The target is uroporphyrin-III C-methyltransferase from Actinomycetes, possibly a single domain of it.

Target sequence: MVSLRTPADKNAQVTFSTKRIYETPDPSDGYRVLVDRLWPRGVSKAAAQVDLWFKDIAPSPDLRVRWHHAPAEEWSTYADEYRAELATNPAVETAHELEREHGTVTLLYAAKDPEHNHAIVLRDFLST

Starting minibinder sequence: QNNEQNEAIIDILIDELNDAIEGADDDVMLESIIEVLEDLGEAVSKGATRKQRRKVRRVIRKILRKPMSRKKRRKLRRIIRKRLGQ

Predicted starting complex, target first:
Amino acid sequence: MVSLRTPADKNAQVTFSTKRIYETPDPSDGYRVLVDRLWPRGVSKAAAQVDLWFKDIAPSPDLRVRWHHAPAEEWSTYADEYRAELATNPAVETAHELEREHGTVTLLYAAKDPEHNHAIVLRDFLST
Amino acid sequence: QNNEQNEAIIDILIDELNDAIEGADDDVMLESIIEVLEDLGEAVSKGATRKQRRKVRRVIRKILRKPMSRKKRRKLRRIIRKRLGQ
Repeated sequence: MVSLRTPADKNAQVTFSTKRIYETPDPSDGYRVLVDRLWPRGVSKAAAQVDLWFKDIAPSPDLRVRWHHAPAEEWSTYADEYRAELATNPAVETAHELEREHGTVTLLYAAKDPEHNHAIVLRDFLST
Repeated sequence: QNNEQNEAIIDILIDELNDAIEGADDDVMLESIIEVLEDLGEAVSKGATRKQRRKVRRVIRKILRKPMSRKKRRKLRRIIRKRLGQ
């Protein structure tokens, strides 16, 4: 009798996920990485259950300040600036090391818009 | 990079520093304050108005009045002196 073994499941095209830091932590989050440069208001360190506060991969201070105050229609312009920063940022290799070590890495962010924030840009960058 | 862009950045960083002072835990508050102070020091070194320098001194006094351990206070004073000359 031959037992069929399923291959390692899954659509492995994306091993990075995003999640707002104010959402309840879940074991399926895997390794939880905060990718904001400043700590989010209103959440304690204990409640956040952040495994790594990875400030070095966040947008630079200058970009963060400009992007935060930019009109919504300019979002893609600042997203392009962030991609340009990531292209030369050594922290990107560290992020891939975390993925290799932990499998699932969840990128945590504080911004209210789940579709237009820097963590989405970072996830897409890391998944190429 | 013109002076007006840098002056706007300084004002924004001062506002973020005020916001960080109202942050969550002492430890994460300190780390956020340090991040903003490093950025502020760089921006001020490129040129700050006299009015902005007064605002910087005022926010630094506010930070140093916050309750904190002697170790954390020494760390903050060292960073402030190194980055802002104060």

All structures and outcomes described here are computed predictions, and none has been measured.

The first step makes the change D25E in the starting design, which serves as the template. Binder Asp25 sits in a loop and hydrogen-bonds to the backbone of target Lys45. Predicted affinity is about the same, and the template stays. Glu25 finds no lasting partner, while binder Ser32 gains contact with target Leu38, so the loop hydrogen bond appears dispensable.

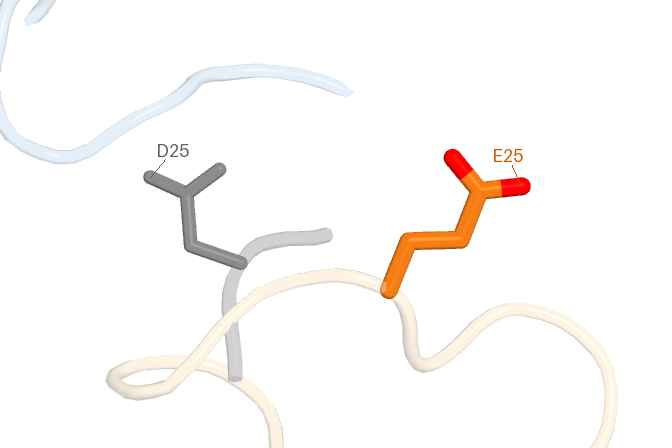
D25E, with the old binder laid onto the new pose, the old side chain gray and the new one orange; target residues, blue in the close-ups, are too distant to be drawn here. Each close-up shows one of several predicted models, with close polar atoms joined by dashes; the text goes by what most predictions agree on, which may be fewer bonds.

Next comes S32A in helix 2, where binder Ser32 hydrogen-bonds to the backbone of target Trp39. The change is computed to be unfavorable and is dropped. The binder can no longer be placed reliably on the target. Alanine differs from serine only in lacking the hydroxyl, which suggests that this group helps anchor the helix.

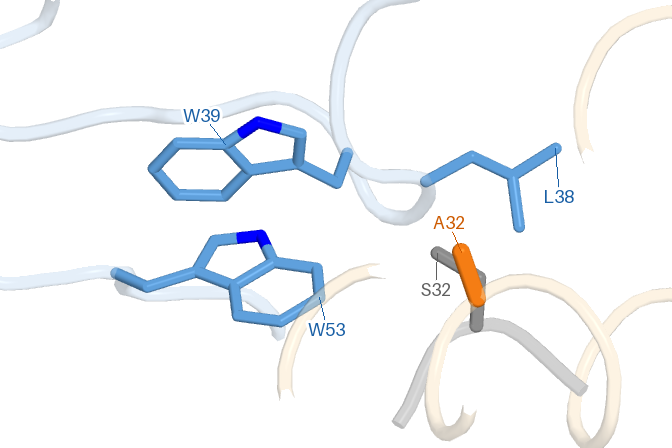
S32A beside target Leu38, Trp39 and Trp53.

E16H alters binder Glu16 in helix 1, which lies against target Leu38 and forms a salt bridge with target Arg64. The modelled interaction is essentially unchanged, and the template keeps glutamate. His16 still meets Leu38 and hydrogen-bonds to Arg64, so a negative charge does not seem essential in this setting.

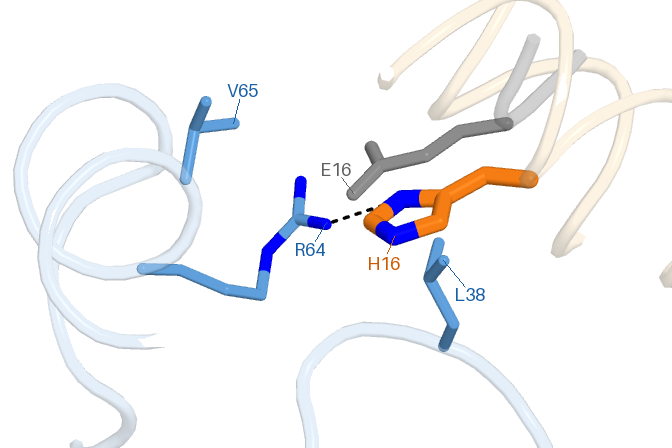
E16H with target Leu38, Arg64 and Val65.

E16M/D25N/S32R replaces binder Glu16, which touches target Leu38 and Arg64, along with Asp25 and Ser32, which bond to the target backbone at Lys45 and Trp39 respectively. Predicted affinity is lower, and the template stands. The pose is too uncertain to assign new contacts. A long, positive arginine probably fits poorly where a small hydroxyl meets the backbone, although this step does not separate the three changes.

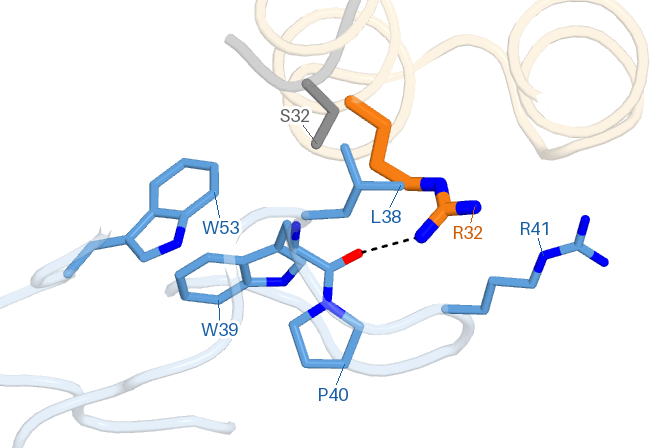
S32R among target Leu38, Trp39, Pro40, Arg41 and Trp53.

A24I/E31L involves binder Ala24, a loop residue with no stable target partner, and Glu31 in helix 2, which rests on target Trp53 and pairs with target Lys55. The pair is computed to be roughly neutral and is not adopted. Ile24 remains unengaged, and Leu31 keeps the Trp53 contact without the salt bridge. Nonpolar packing may make up for the lost charge pair.

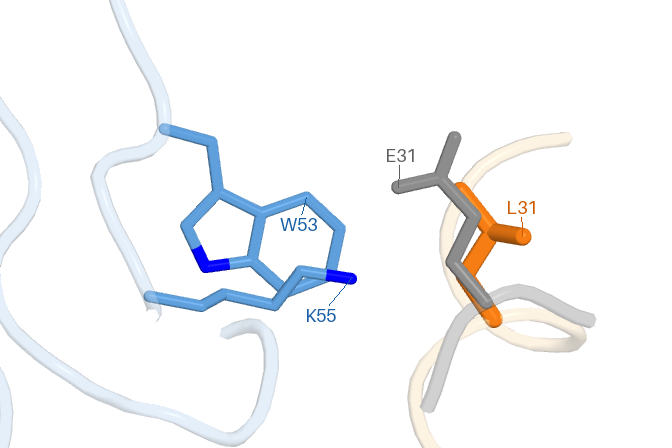
E31L next to target Trp53 and Lys55.

E35D shortens binder Glu35 in helix 2, which forms salt bridges with target Arg37 and Lys55 and also lies along that lysine. The modelled interaction gets stronger, and this variant becomes the template. Asp35 retains only the Lys55 bridge, while binder Ala24 now meets target Ser44. A shorter acid may pay less to be held still beside these basic residues, but the contacts alone do not explain the gain.

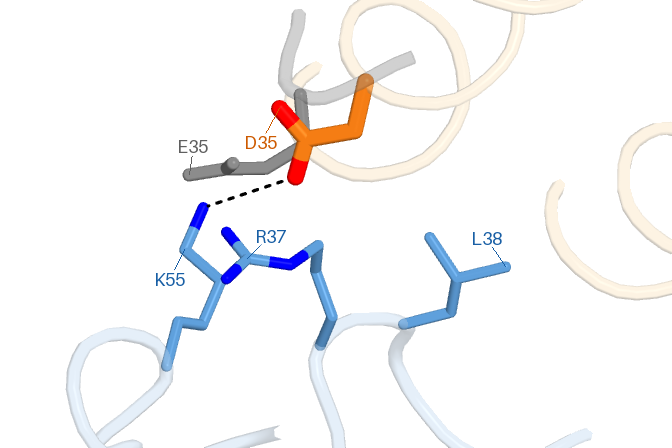
E35D with target Arg37, Leu38 and Lys55.

S32T/D35K acts on two helix 2 residues of the binder: Ser32, bonded to the backbone of target Trp39, and Asp35, paired with target Lys55. Predicted affinity is much lower, and neither change is carried forward. No dependable binding arrangement emerges. Threonine preserves a hydroxyl, whereas lysine brings positive charge toward target Arg37 and Lys55. Repulsion is therefore a plausible cause, though it is not isolated here.

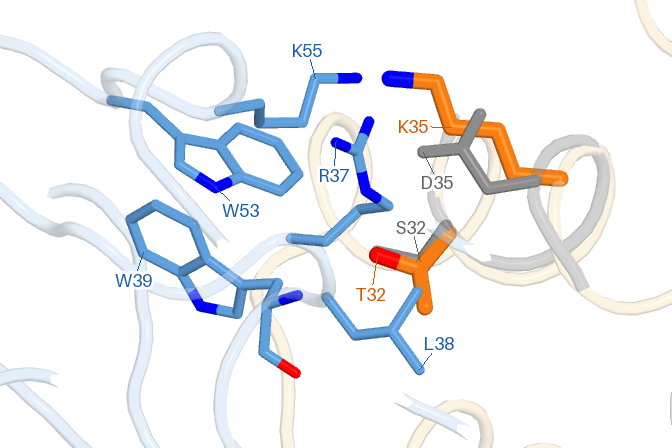
D35K and S32T, with the variant laid onto the earlier design's pose, near target Arg37, Leu38, Trp39, Trp53 and Lys55.

Further along helix 2, D39T replaces binder Asp39, which contacts target Pro61 and forms a salt bridge with target Arg64. The change is computed to be strongly favorable and enters the template. Thr39 keeps Pro61 and gives up the bridge. Binder Met29 now reaches target Trp39, and binder Asp35 switches from target Lys55 to Arg37 while also meeting Leu38. Binder Glu16 and Ala24 lose touch with target Leu38 and Ser44 respectively. A small neutral side chain may suit the nonpolar proline ring better and let the helix settle differently.

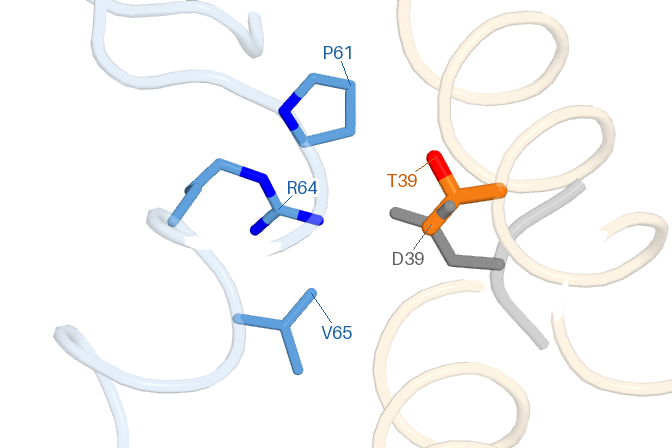
D39T beside target Pro61, Arg64 and Val65.

G23I adds a side chain at binder Gly23, a loop position with no persistent target contact. The modelled interaction gets weaker, so glycine stays. Ile23 only grazes target Trp39. Binder Ile12, Glu16 and Asp19 gain contacts with target His68, Leu38 and Arg41 respectively, while binder Val28, Met29 and Ser32 lose theirs with target Lys45, Trp39 and Leu38. In this template, the added bulk seems to shift contact toward helix 1 at the expense of helix 2.

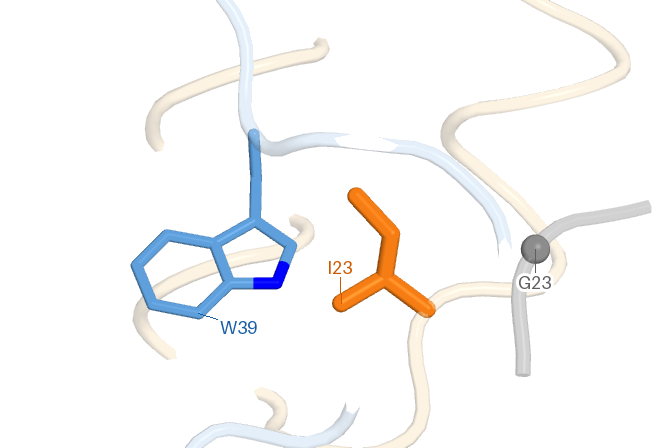
G23I and target Trp39.

In E16Y/V28Q/D35W, the outgoing binder residues are Glu16, paired with target Arg64; Val28 of helix 2, nestled among target Trp39, Lys45 and Trp53; and Asp35, which bridges to target Arg37 and touches Leu38. Predicted affinity falls sharply, leaving the template as it is. The binder's placement becomes uncertain. Removing two acids that face arginines and putting a polar amide between tryptophans could each contribute.

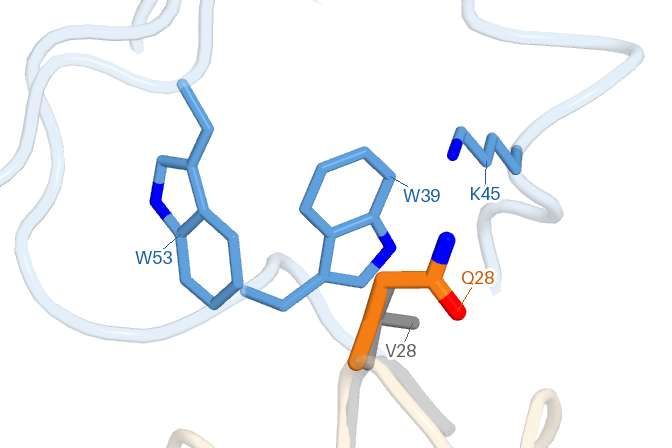
V28Q among target Trp39, Lys45 and Trp53.

L13G/E16P/V28A changes binder Leu13 in helix 1, which only brushes target Arg64 and Val65. It also replaces binder Glu16, the partner of Arg64, and trims binder Val28 beside target Trp39, Lys45 and Trp53. The combination is computed to be strongly unfavorable and is discarded. Gly13 is disengaged, Pro16 touches target Leu38 with no salt bridge, and Ala28 no longer reaches Trp53. Binder Asp19 gains packing with target Arg41, while binder Asp35 loses Leu38. Glycine and proline both tend to destabilize helices, so damage to helix 1 may compound the lost contacts.

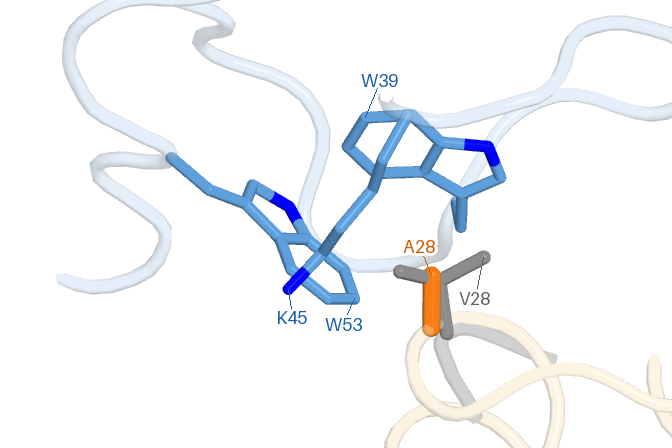
V28A with target Trp39, Lys45 and Trp53.

A20Y/M29L/S32F replaces binder Ala20, unengaged in helix 1; Met29, which lies on target Trp39; and Ser32, which touches target Leu38 and bonds to the Trp39 backbone. The modelled interaction gets much weaker, and the template is retained. Tyr20 reaches target Trp39 and Arg41, and binder Asp35 regains target Lys55. However, Leu29 loses Trp39, and Phe32 keeps Leu38 without the hydrogen bond. The added aromatic contact apparently cannot offset those losses, whose individual costs are unknown.

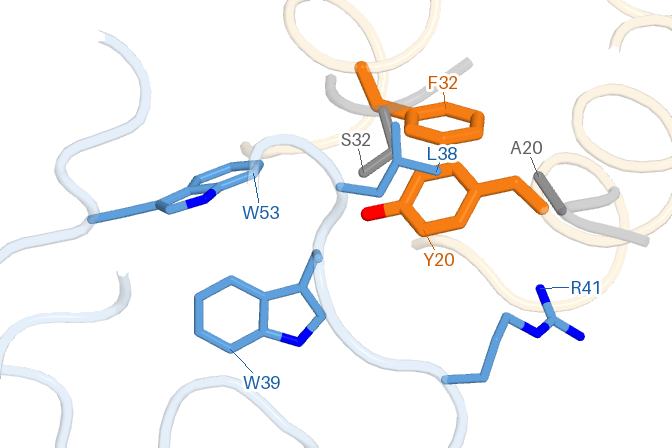
S32F and A20Y near target Leu38, Trp39, Arg41 and Trp53.

D25N removes the charge from binder Asp25, which in this template has no regular contact with the target. Predicted affinity holds about level, and aspartate remains. Asn25 is likewise unengaged, consistent with a loop position that tolerates similar polar residues.

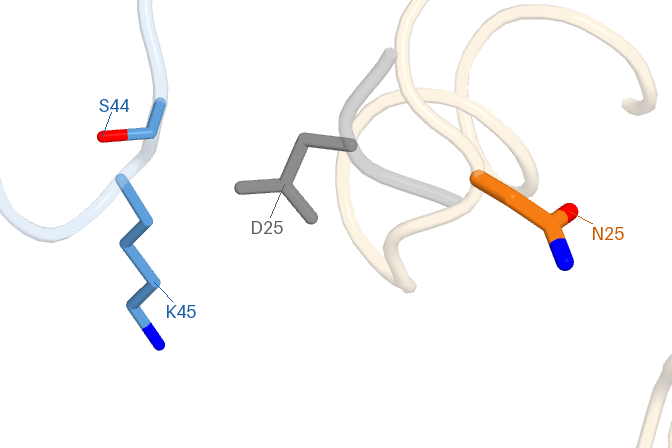
D25N with target Ser44 and Lys45.

E16Q/M29Q/E31D alters binder Glu16, paired with target Arg64; Met29, against target Trp39; and Glu31, which meets target Trp53 and Lys55. This step is computed to be unfavorable and is not kept. Gln16 hydrogen-bonds to Arg64, Gln29 trades Trp39 for a hydrogen bond to the backbone of target Pro40, and Asp31 retains Trp53 without the Lys55 bridge. The new hydrogen bonds probably return less than the charge pairs and nonpolar contact they replace.

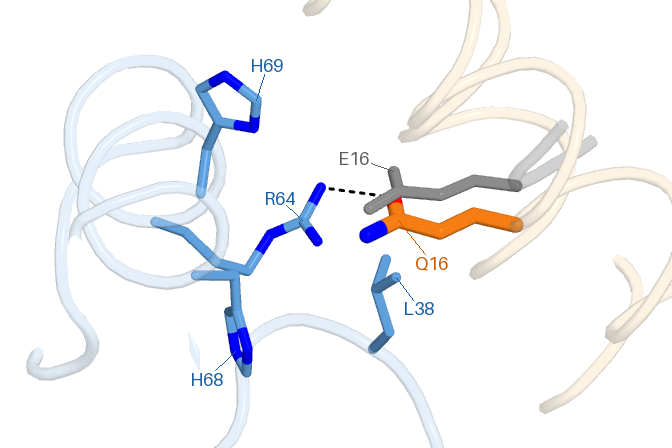
E16Q with target Leu38, Arg64, His68 and His69.

S32M changes binder Ser32 alone, where it touches target Leu38 and bonds to the backbone of target Trp39. Predicted affinity is far lower, so the template keeps serine. Met32 lies against target Trp39 and Trp53 but makes no backbone bond. Binder Met29 loses Trp39 and binder Asp35 loses Leu38, while binder Glu16 and Asp19 gain target Leu38 and Arg41 respectively. Despite its nonpolar neighbors, this site appears to need a small hydrogen-bonding side chain.

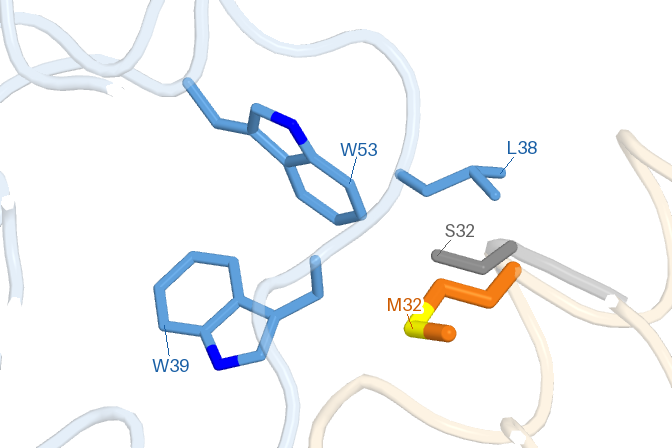
S32M beside target Leu38, Trp39 and Trp53.

E31W places an aromatic side chain at binder Glu31, which contacts target Trp53 and pairs with target Lys55. The modelled interaction weakens, and the change is set aside. Trp31 still meets Trp53 but loses the bridge and gains no partner. Because leucine also lacks that bridge and is tolerated in the earlier A24I/E31L step, tryptophan's bulk may matter as well as the missing charge.

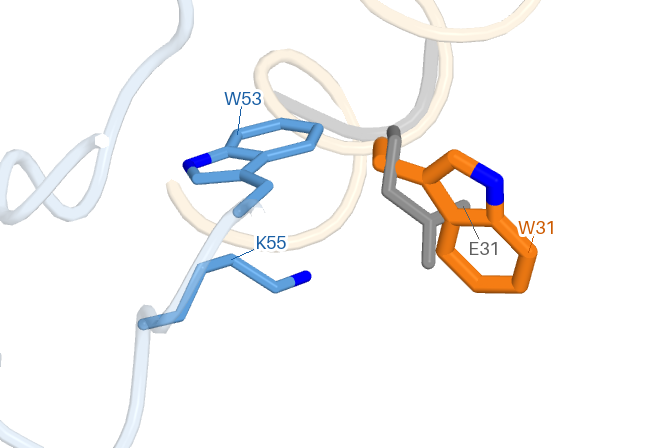
E31W next to target Trp53 and Lys55.

I12M/S32T changes binder Ile12 in helix 1, which rests against target Val65 and His69, and binder Ser32, at target Leu38 and the Trp39 backbone. Predicted affinity is higher, and both changes join the template. Met12 keeps those partners and adds target His68, while Thr32 preserves serine's packing and hydrogen bond. Binder Asp35 and Thr39 lose contact with target Leu38 and Pro61 respectively. Methionine's flexible reach may help, though neither change is isolated. Threonine's acceptance here also points toward lysine as the problem in S32T/D35K.

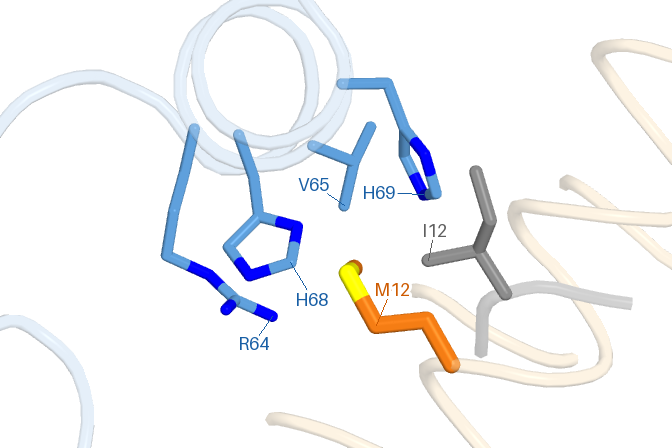
I12M with target Arg64, Val65, His68 and His69.

G23I/V28L/R83N enlarges binder Val28, among target Trp39, Lys45 and Trp53, and replaces two binder residues without stable target contacts, Gly23 in the loop and Arg83 in helix 4. The set is computed to be favorable and becomes the template. Ile23 now sits against Trp39, Leu28 keeps valine's partners, and Asn83 stays unengaged. Binder Glu31 and Asp35 gain packing with target Lys55 and Leu38 respectively. Since G23I alone lowers predicted affinity in an earlier template, its effect may depend on neighbors such as binder Leu28 or Thr32, or the other changes may outweigh its cost.

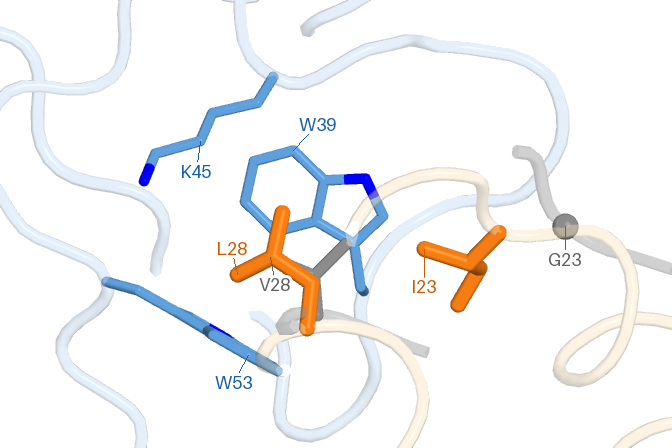
V28L and G23I with target Trp39, Lys45 and Trp53.

The best design overall carries I12M/G23I/V28L/S32T/E35D/D39T/R83N, with a confidently modelled interface and much higher predicted affinity than the start.

Final sequence: QNNEQNEAIIDMLIDELNDAIEIADDDLMLETIIDVLETLGEAVSKGATRKQRRKVRRVIRKILRKPMSRKKRRKLRRIIRKNLGQ

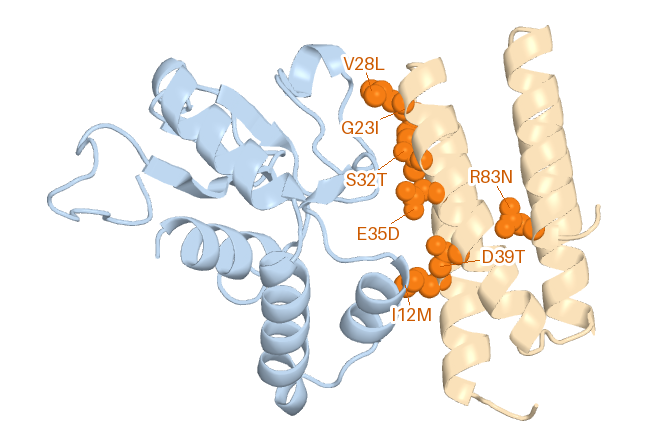
The whole final complex, with the target pale blue, the binder pale orange and the side chains that differ from the start as orange spheres.

Against this target, the predictions most clearly favor a small hydroxyl side chain, serine or threonine, at binder position 32, bonded to the backbone of target Trp39. Nonpolar binder residues surround that anchor: Ile23 on target Trp39, Leu28 among target Trp39, Lys45 and Trp53, and Val36 on target Leu38. A second nonpolar patch places binder Ile9 and Met12 against target Val65 and His69, with the methionine extending to His68.

The favored design answers the target's basic residues with acids. Binder Glu16 pairs with target Arg64, Asp19 with target Arg41, Glu31 with target Lys55, and Asp35 with target Arg37 and Lys55. Binder Asp25 also pairs with target Lys45, although that position appears tolerant. Not every salt bridge is worth keeping, since neutral threonine is strongly preferred to aspartate at binder position 39. The predictions argue against removing the hydroxyl or adding a large side chain at binder position 32, and against tryptophan at 31. With less certainty, because the changes come in groups, they also disfavor a positive or bulky residue at 35, a polar or undersized one at 28, and glycine or proline within helix 1.